Mutating a minibinder against a Micromonospora STAS domain-containing protein

Target, a STAS domain-containing protein from Micromonospora: MVEFSLTTRQGPVGPVIEVAGDLDMASAPQLRDRLLEVVEAGAGAVVVDLTQVGFVDSSGLGALVLAYKSLREREGWMGLAGVRQPVRKVFSITSVDRVIPLFETVREAEEASPAAVR

Starting binder: SSEEENLTPEERERHRLRAEFFIEEMAEVLGLPVEEVRRIYRKHSPRGEPDQLEGMKALVELWRARQ

Here is the predicted structure of the unmutated complex.
């Protein structure tokens, strides 16, 4: 069993939020708040690393969508990395993958982000 | 009958709370009244199944259309 955790580190294009464990009613507010914090701090591009996430329910999905909307209102960019089954199926069925771009790896997400130019 | 008839009261309440949480978050995302968003969610959910992927999809697709 993987305990829920969040780690923020700085990558070459902006913060990378590393998520581990389940995204459900107990944990989703923590992810939402962390994402909103980096947006408020002025991040222009955020990568959310979901490699260690084994489960997402409606609560987790809602937190991601709300954070993405907040970032887009500031003309920022968000990418999701390392989404595995069964979570990838949830994103596909709900069409979240048509709104928030998915990548196999953090590096691929960072390469796809808008260039970090002034 | 369906698997829904086998849910404990606690499981049914948990499902209801998860759906309501999502509905409230999507109401904020969409800028719409919670009651309207709840109606849309439930219209697209399979009968008798709370917290359904089809209702979630309906709200996400509505958001995409309004962008």
């Amino acid at each position: 069993m993987v305990e829920f955790s969040l780690t923020t580190r700085q990558g070459p294009v902006g913060p990378v939020i590393e998520v581990a464990g389940d995204l459900d009613m107990a944990s989703a507010p923590q992810l939402r708040d962390r994402l909103l914090e980096v947006v408020e701090a002025g991040a222009g591009a955020v990568v959310v690393d979901l490699t260690q996430v084994g489960f997402v329910d409606s609560s987790g999905l809602g937190a991601l969508v709300l954070a993405y909307k907040s970032l887009r209102e500031r003309e920022g960019w968000m990418g999701l990395a390392g989404v595995r089954q069964p979570v990838r199926k949830v994103f596909s069925i709900t069409s979240v993958d048509r709104v928030i771009p998915l990548f196999e790896t953090v590096r691929e997400a960072e390469e796809a982000s808008p260039a970090a130019v002034r | 009958s369906s698997e829904e008839e086998n849910l404990t009261p606690e499981e049914r309440e948990r499902h209801r709370l998860r759906a309501e949480f999502f509905i409230e978050e999507m109401a904020e995302v969409l800028g719409l009244p919670v009651e309207e968003v709840r109606r849309i969610y439930r219209k697209h959910s399979p009968r008798g199944e709370p917290d359904q992927l089809e209702g979630m999809k309906a709200l996400v697709e509505l958001w995409r259309a309004r962008q």

All structures and binding effects described here are computed predictions, not laboratory measurements.

1. What happens when the binder takes Leu17Phe, Arg18Met and Val29Met together? In its first helix, Leu17 touches target Met25, Arg18 forms a salt bridge with target Asp57 and a backbone hydrogen bond to Ser58, and Val29 rests against target Val65, Leu66 and Lys69. The mutant is predicted to bind worse, so the starting design remains the running best. No reliable bound structure emerges. Methionine cannot form the salt bridge, which may matter, but any of the mutations could be responsible.

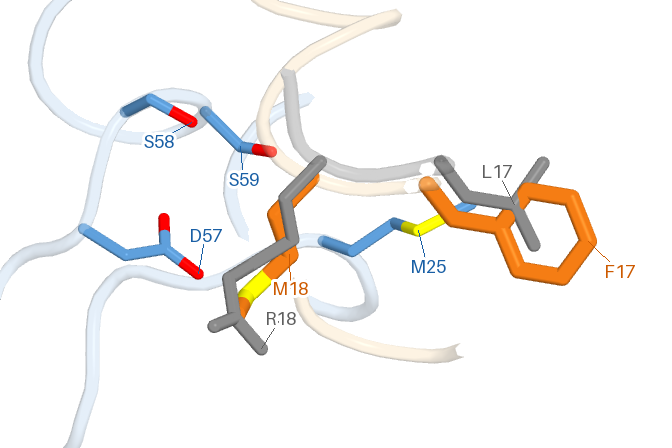
Arg18Met and Leu17Phe near target Met25, Asp57 and Ser58, with old side chains in gray, new ones in orange and target residues in blue. These views use one predicted model apiece and draw its polar contacts as dashes; the description keeps to bonds found in a majority of the models.

2. How does the binder fare with Phe21Met, His44Tyr and Arg64Lys? Phe21 touches target Ser59, while His44, in the second helix, has no lasting target contact. Arg64, in the third, lies against target Val99 and the like-charged Arg98. Predicted affinity is lower, and the mutations are dropped. The mutant's placement is uncertain, leaving the cause unresolved, though lysine would preserve any repulsion from Arg98.

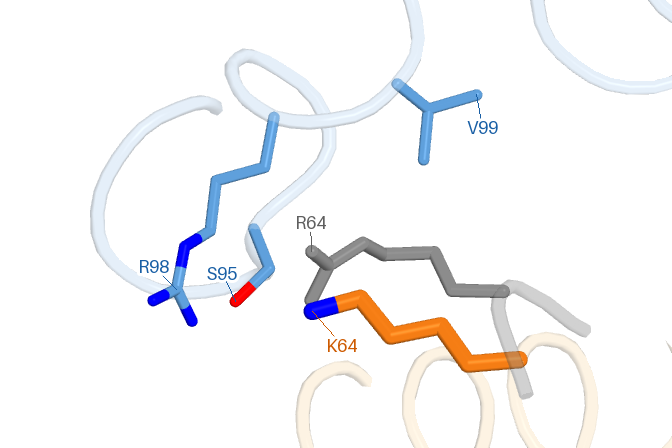
Arg64Lys, laid onto the earlier design's pose, beside target Ser95, Arg98 and Val99.

3. What does Lys57Phe do on its own? The binder's Lys57 sits in the third helix against target Thr94. The mutation is predicted to weaken binding and is not kept. With no dependable model of the complex, contacts cannot explain why. Perhaps a rigid ring suits this spot less than a flexible, charged chain.

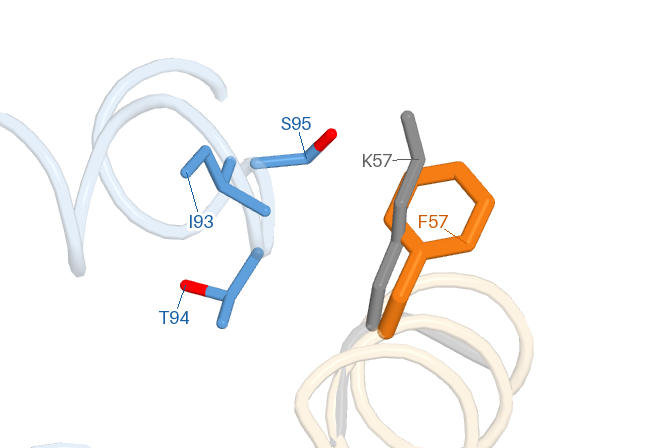
Lys57Phe beside target Ile93, Thr94 and Ser95.

4. What comes of pairing Phe22Ile with Val29Ile? Binder Phe22 covers target Ser58, Leu61 and Gly62, and Val29 meets target Val65, Leu66 and Lys69. The pair is predicted to be harmless but no real gain, so the running best stands. Ile29 keeps valine's partners, whereas Ile22 reaches only Ser58. Binder Leu53 gains contact with target Thr94, and Arg18 loses its packing against target Asp57. Isoleucine probably passes at position 29 because it is branched and nonpolar like valine, although opposing effects could be cancelling.

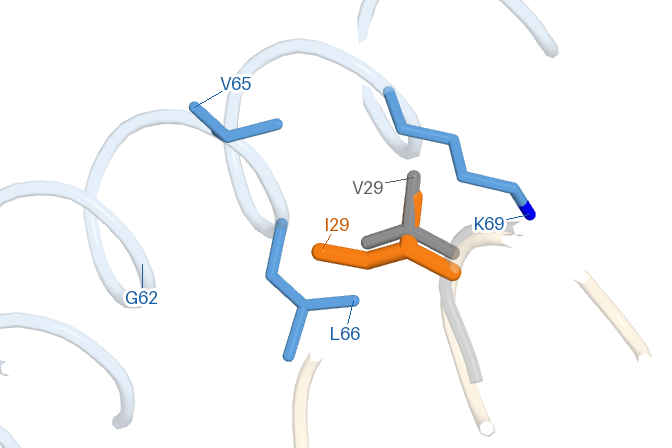
Val29Ile among target Gly62, Val65, Leu66 and Lys69.

5. What if Phe21Met is combined with Val29Glu? The binder's Phe21 lies on target Ser59, and its Val29 on target Val65, Leu66 and Lys69. This mutant is predicted to bind much worse and is set aside. It cannot be placed on the target with confidence. Glutamate might pair with Lys69, but it would also press a charge against two hydrophobic side chains, a plausible cost that this double mutant does not isolate.

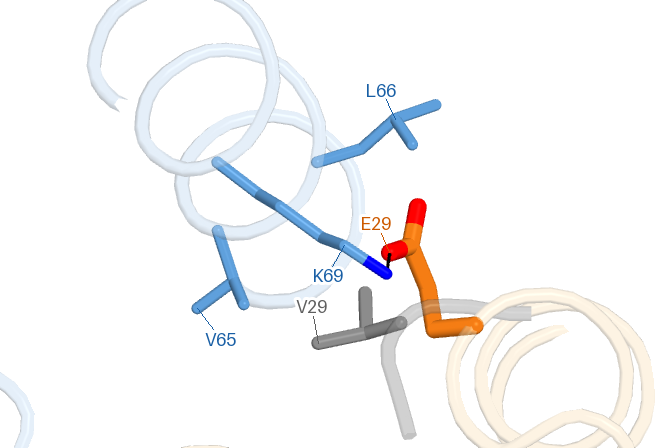
Val29Glu facing target Val65, Leu66 and Lys69.

6. Does Leu53Phe change anything? Leu53, near the start of the binder's third helix, touches target Ile93. Predicted affinity is about the same, and leucine stays. The phenylalanine ring spreads over target Val90, Ile93 and Thr94, so this patch appears to accept either hydrophobic residue. Touching more of the target does not by itself improve a design.

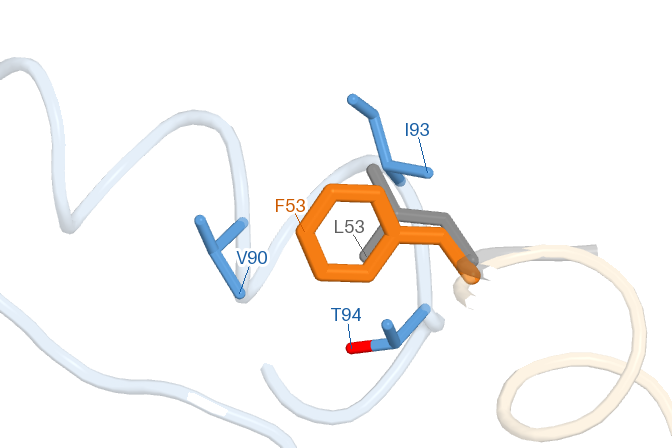
Leu53Phe against target Val90, Ile93 and Thr94.

7. What is the effect of Val29Gln with Val60Trp? Binder Val29 contacts target Val65, Leu66 and Lys69, while Val60, in the third helix, contacts target Ser95 and Val96. The pair is predicted to be very harmful and is discarded. No trustworthy pose is found. Glutamine brings a polar group to a largely greasy patch, and tryptophan needs far more room than valine, so either could be at fault.

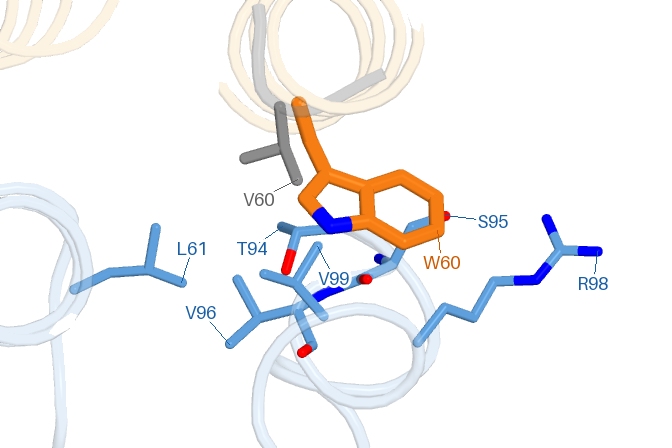
Val60Trp, laid onto the earlier design's pose, near target Leu61, Thr94, Ser95 and Val96.

8. How does the binder respond to Trp63Phe? Trp63, late in its third helix, lies against target Val65, Tyr68, Lys69 and Val99. The mutation is predicted to strengthen binding greatly, and this mutant becomes the running best. Phenylalanine touches the same target residues, so the contacts alone do not account for the gain. A single ring may settle among them more comfortably than tryptophan's fused rings.

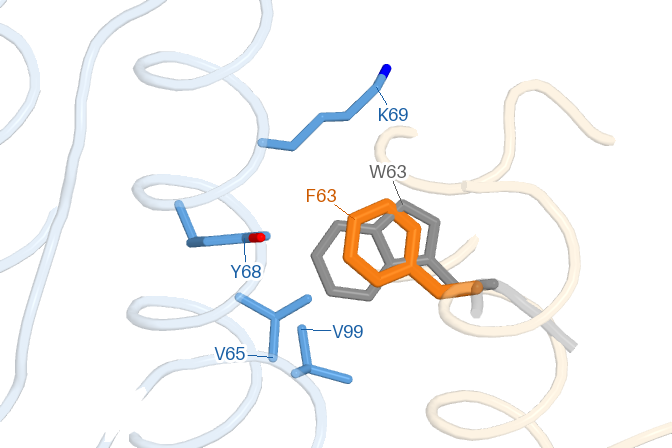
Trp63Phe among target Val65, Tyr68, Lys69 and Val99.

9. What follows from Val29Tyr together with Met56Asn? Binder Val29 sits on target Val65, Leu66 and Lys69, and Met56, in the third helix, reaches target Ser58, Leu61 and Thr94. Predicted affinity is far lower, and neither mutation is kept. The modelled complex is too uncertain to read. Tyrosine may crowd a site suited to valine, and short, polar asparagine may leave Leu61 poorly covered, but their effects cannot be separated.

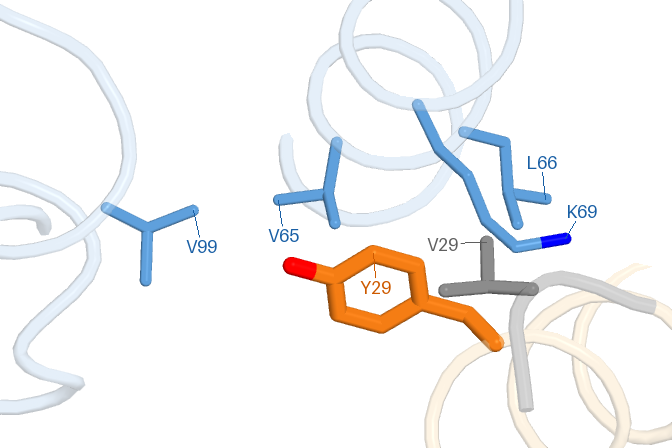
Val29Tyr near target Val65, Leu66, Lys69 and Val99.

10. Where do Arg42Tyr and Arg64Ile take the design? Binder Arg42, in the second helix, makes no consistent target contact, and Arg64 touches target Val99 and the positively charged Arg98. The mutant is predicted to bind better, and both mutations join the running best. Tyr42 stays off the interface, while Ile64 retains arginine's partners. Binder Glu61 gains a salt bridge with Arg98 and gives up its packing against target Ser95. Relief of charge repulsion is the likeliest explanation, consistent with the earlier lysine mutant bringing no gain, though Tyr42 may contribute.

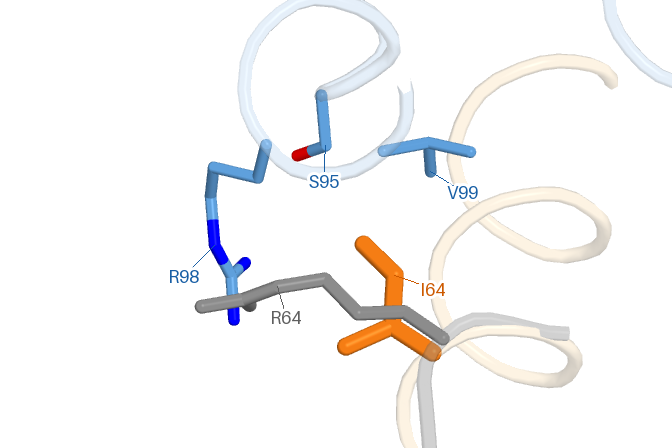
Arg64Ile beside target Ser95, Arg98 and Val99.

11. What about Glu25Tyr, Val60Gln and Phe63Asp at once? Glu25, in the binder's first helix, lies over target Gly62 and hydrogen bonds to the backbone of Ala63. Val60 touches target Ser95 and Val96, and Phe63 meets target Val65, Tyr68, Lys69, Arg72 and Val99. Together the mutations are predicted to weaken binding sharply, so the running best is unchanged. No convincing bound arrangement appears. Replacing nonpolar contacts with an amide and an acid is a likely cost, but tyrosine's bulk could also matter.

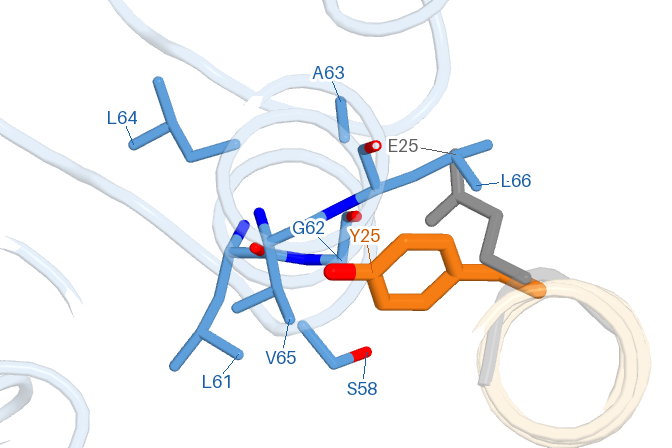
Glu25Tyr, laid onto the earlier design's pose, near target Gly62, Ala63 and Leu66.

12. What does Glu25Met do alone? Binder Glu25 contacts target Gly62 and accepts a hydrogen bond from the Ala63 backbone. The mutation is predicted to be helpful and is carried forward. Methionine loses that bond but lies along target Ser59, Gly62 and Leu66. Target Met25 now touches binder Arg18 instead of Leu17, binder Phe21 gains target Arg32, and Ile64 slips off target Arg98. A flexible, nonpolar chain probably suits this shallow surface better than a charge that is costly to bury.

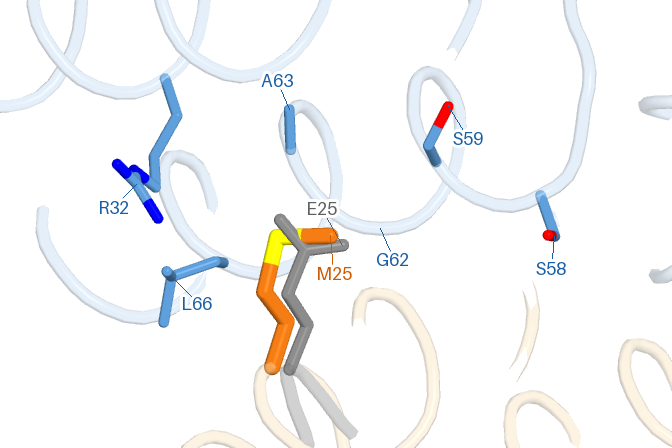
Glu25Met beside target Ser59, Gly62, Ala63 and Leu66.

13. How do Phe21Met, Tyr41Phe and Asp51Asn work out together? By now binder Phe21 touches target Met25, Pro29, Arg32 and Ser59. Neither Tyr41, in the second helix, nor Asp51, in a loop, holds a stable target contact. Predicted affinity is higher, making this mutant the running best. Met21 keeps Phe21's partners except Arg32, and the other new residues stay off the interface. The contacts offer no clear reason. Phe21Met also appeared in two mutants predicted to bind worse, so it cannot be credited alone.

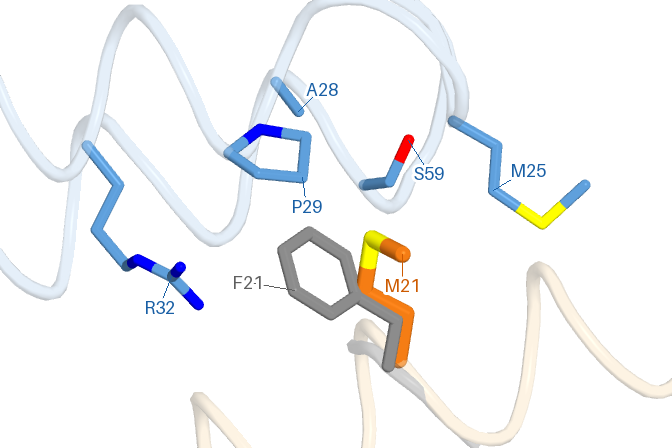
Phe21Met near target Met25, Pro29, Arg32 and Ser59.

14. What results from Gln52Lys with Lys57Glu? The binder's loop residue Gln52 only grazes target Ser58, and Lys57 rests on target Thr94. The mutant is predicted to bind far worse and is not adopted. Lys52 has no persistent target contact, and Glu57 still touches Thr94, changes too small to explain the drop. Altered charges may be involved. Since phenylalanine at position 57 was also predicted to be harmful, lysine may matter there.

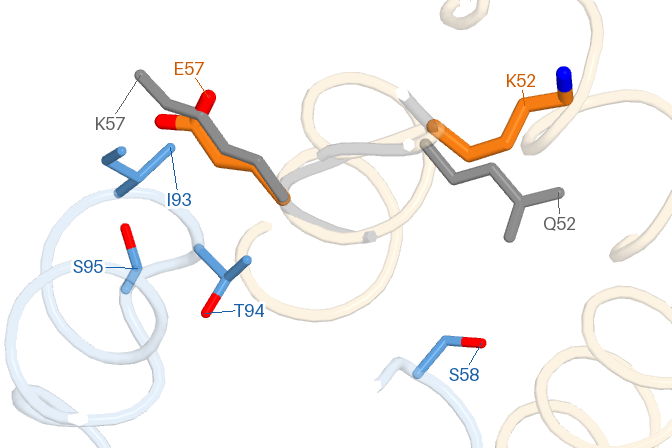
Lys57Glu and Gln52Lys near target Ser58, Ile93, Thr94 and Ser95.

15. How does Arg18His affect the complex? Binder Arg18 lies against target Asp57 and forms a salt bridge with it. The mutation is predicted to weaken binding severely, so arginine stays. Histidine touches target Met25 and makes a backbone hydrogen bond to Ser58, and binder Gln67 picks up target Arg72, but the salt bridge is gone. Shorter and mostly uncharged, histidine probably cannot replace that pairing, a reading that also fits the earlier mutant containing Arg18Met.

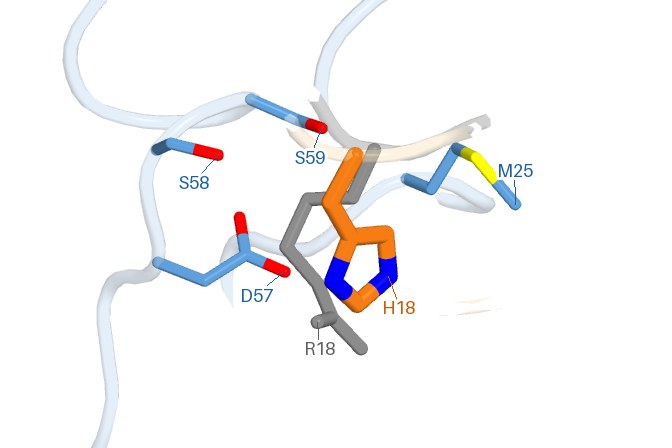
Arg18His near target Met25, Asp57, Ser58 and Ser59.

16. What difference does Phe63Tyr make? Binder Phe63 sits among target Val65, Tyr68, Lys69 and Val99. Predicted affinity barely moves, and phenylalanine is retained. Tyrosine keeps these partners except Val65, and binder Val29 loses a backbone hydrogen bond to target Lys69. Set beside the tryptophan and aspartate versions, this suggests that the site prefers a single aromatic ring and tolerates an added hydroxyl.

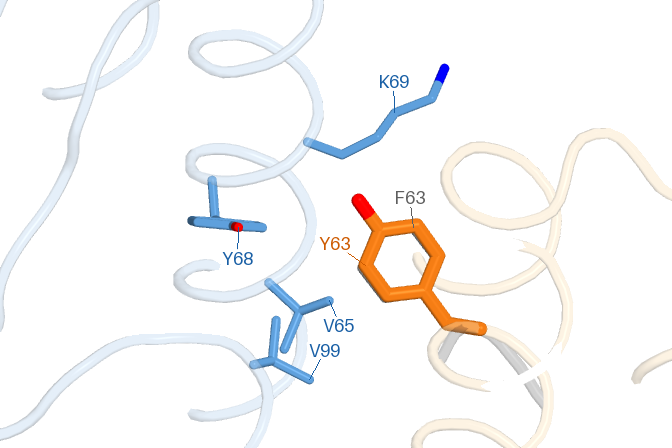
Phe63Tyr among target Val65, Tyr68, Lys69 and Val99.

17. What happens with Val60Tyr? Binder Val60 nestles against target Ser95 and Val96. The mutation is predicted to be highly harmful, and valine remains. Tyrosine touches target Leu61, Val65, Thr94 and Val96 and hydrogen bonds to the backbone of Ser58 and Gly62, while binder Ile64 gains target Ser95. However, binder Phe22 loses target Leu61 and Gly62, and Arg18 no longer packs against target Asp57. The ring seems to intrude on space the first helix needs. The mutants with tryptophan or glutamine here also fit a preference for a small, nonpolar residue.

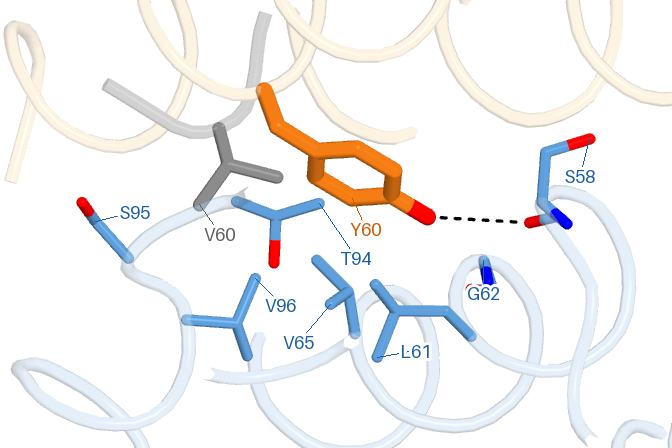
Val60Tyr near target Ser58, Leu61, Gly62, Val65, Thr94 and Val96.

The best design overall is mutant 13, which carries Phe21Met, Glu25Met, Tyr41Phe, Arg42Tyr, Asp51Asn, Trp63Phe and Arg64Ile. It is predicted to bind far better than the starting design, with a confidently modelled interface.

Final binder: SSEEENLTPEERERHRLRAEMFIEMMAEVLGLPVEEVRRIFYKHSPRGEPNQLEGMKALVELFIARQ

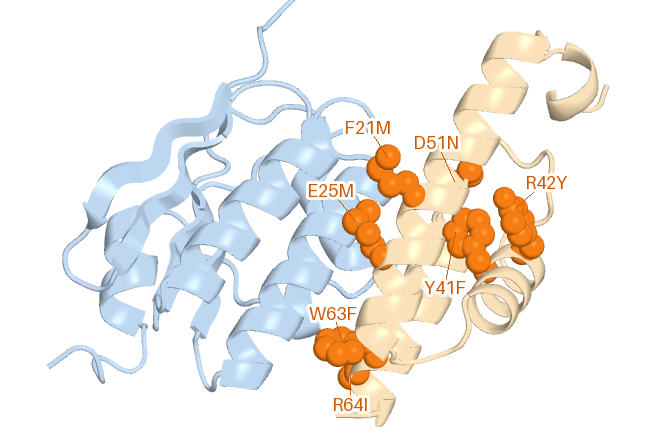
The final complex, with the target in pale blue, the binder in pale orange and side chains that differ from the start as orange spheres.

For this target, the predictions favor a largely nonpolar face on the binder's first and third helices, with charge pairs at its ends. In the first helix, they favor Arg18 opposite target Asp57 and a flexible, hydrophobic methionine at position 25 over target Ser59, Gly62, Ala63 and Leu66. Binder Met21 and Phe22 extend that face toward target Pro29 and Leu61, and valine or isoleucine at position 29 covers target Val65 and Leu66.

In the third helix, the predictions favor leucine or phenylalanine at position 53 against target Ile93, Met56 and Lys57 kept beside target Thr94, and a small valine at position 60 against target Val96. Position 63 does best with a single aromatic ring among target Tyr68, Lys69 and Val99. An uncharged isoleucine at position 64 goes with a salt bridge between binder Glu61 and target Arg98.

The clearest things to avoid are replacing Arg18, a bulky ring at position 60, tryptophan at 63 and phenylalanine at 57. Evidence from combined mutations also argues, less firmly, against positive charge at 64, polar or large residues at 29, and short polar ones at 56 and 63. Extra contacts are a poor guide when they come at the expense of a salt bridge or a neighbor's packing.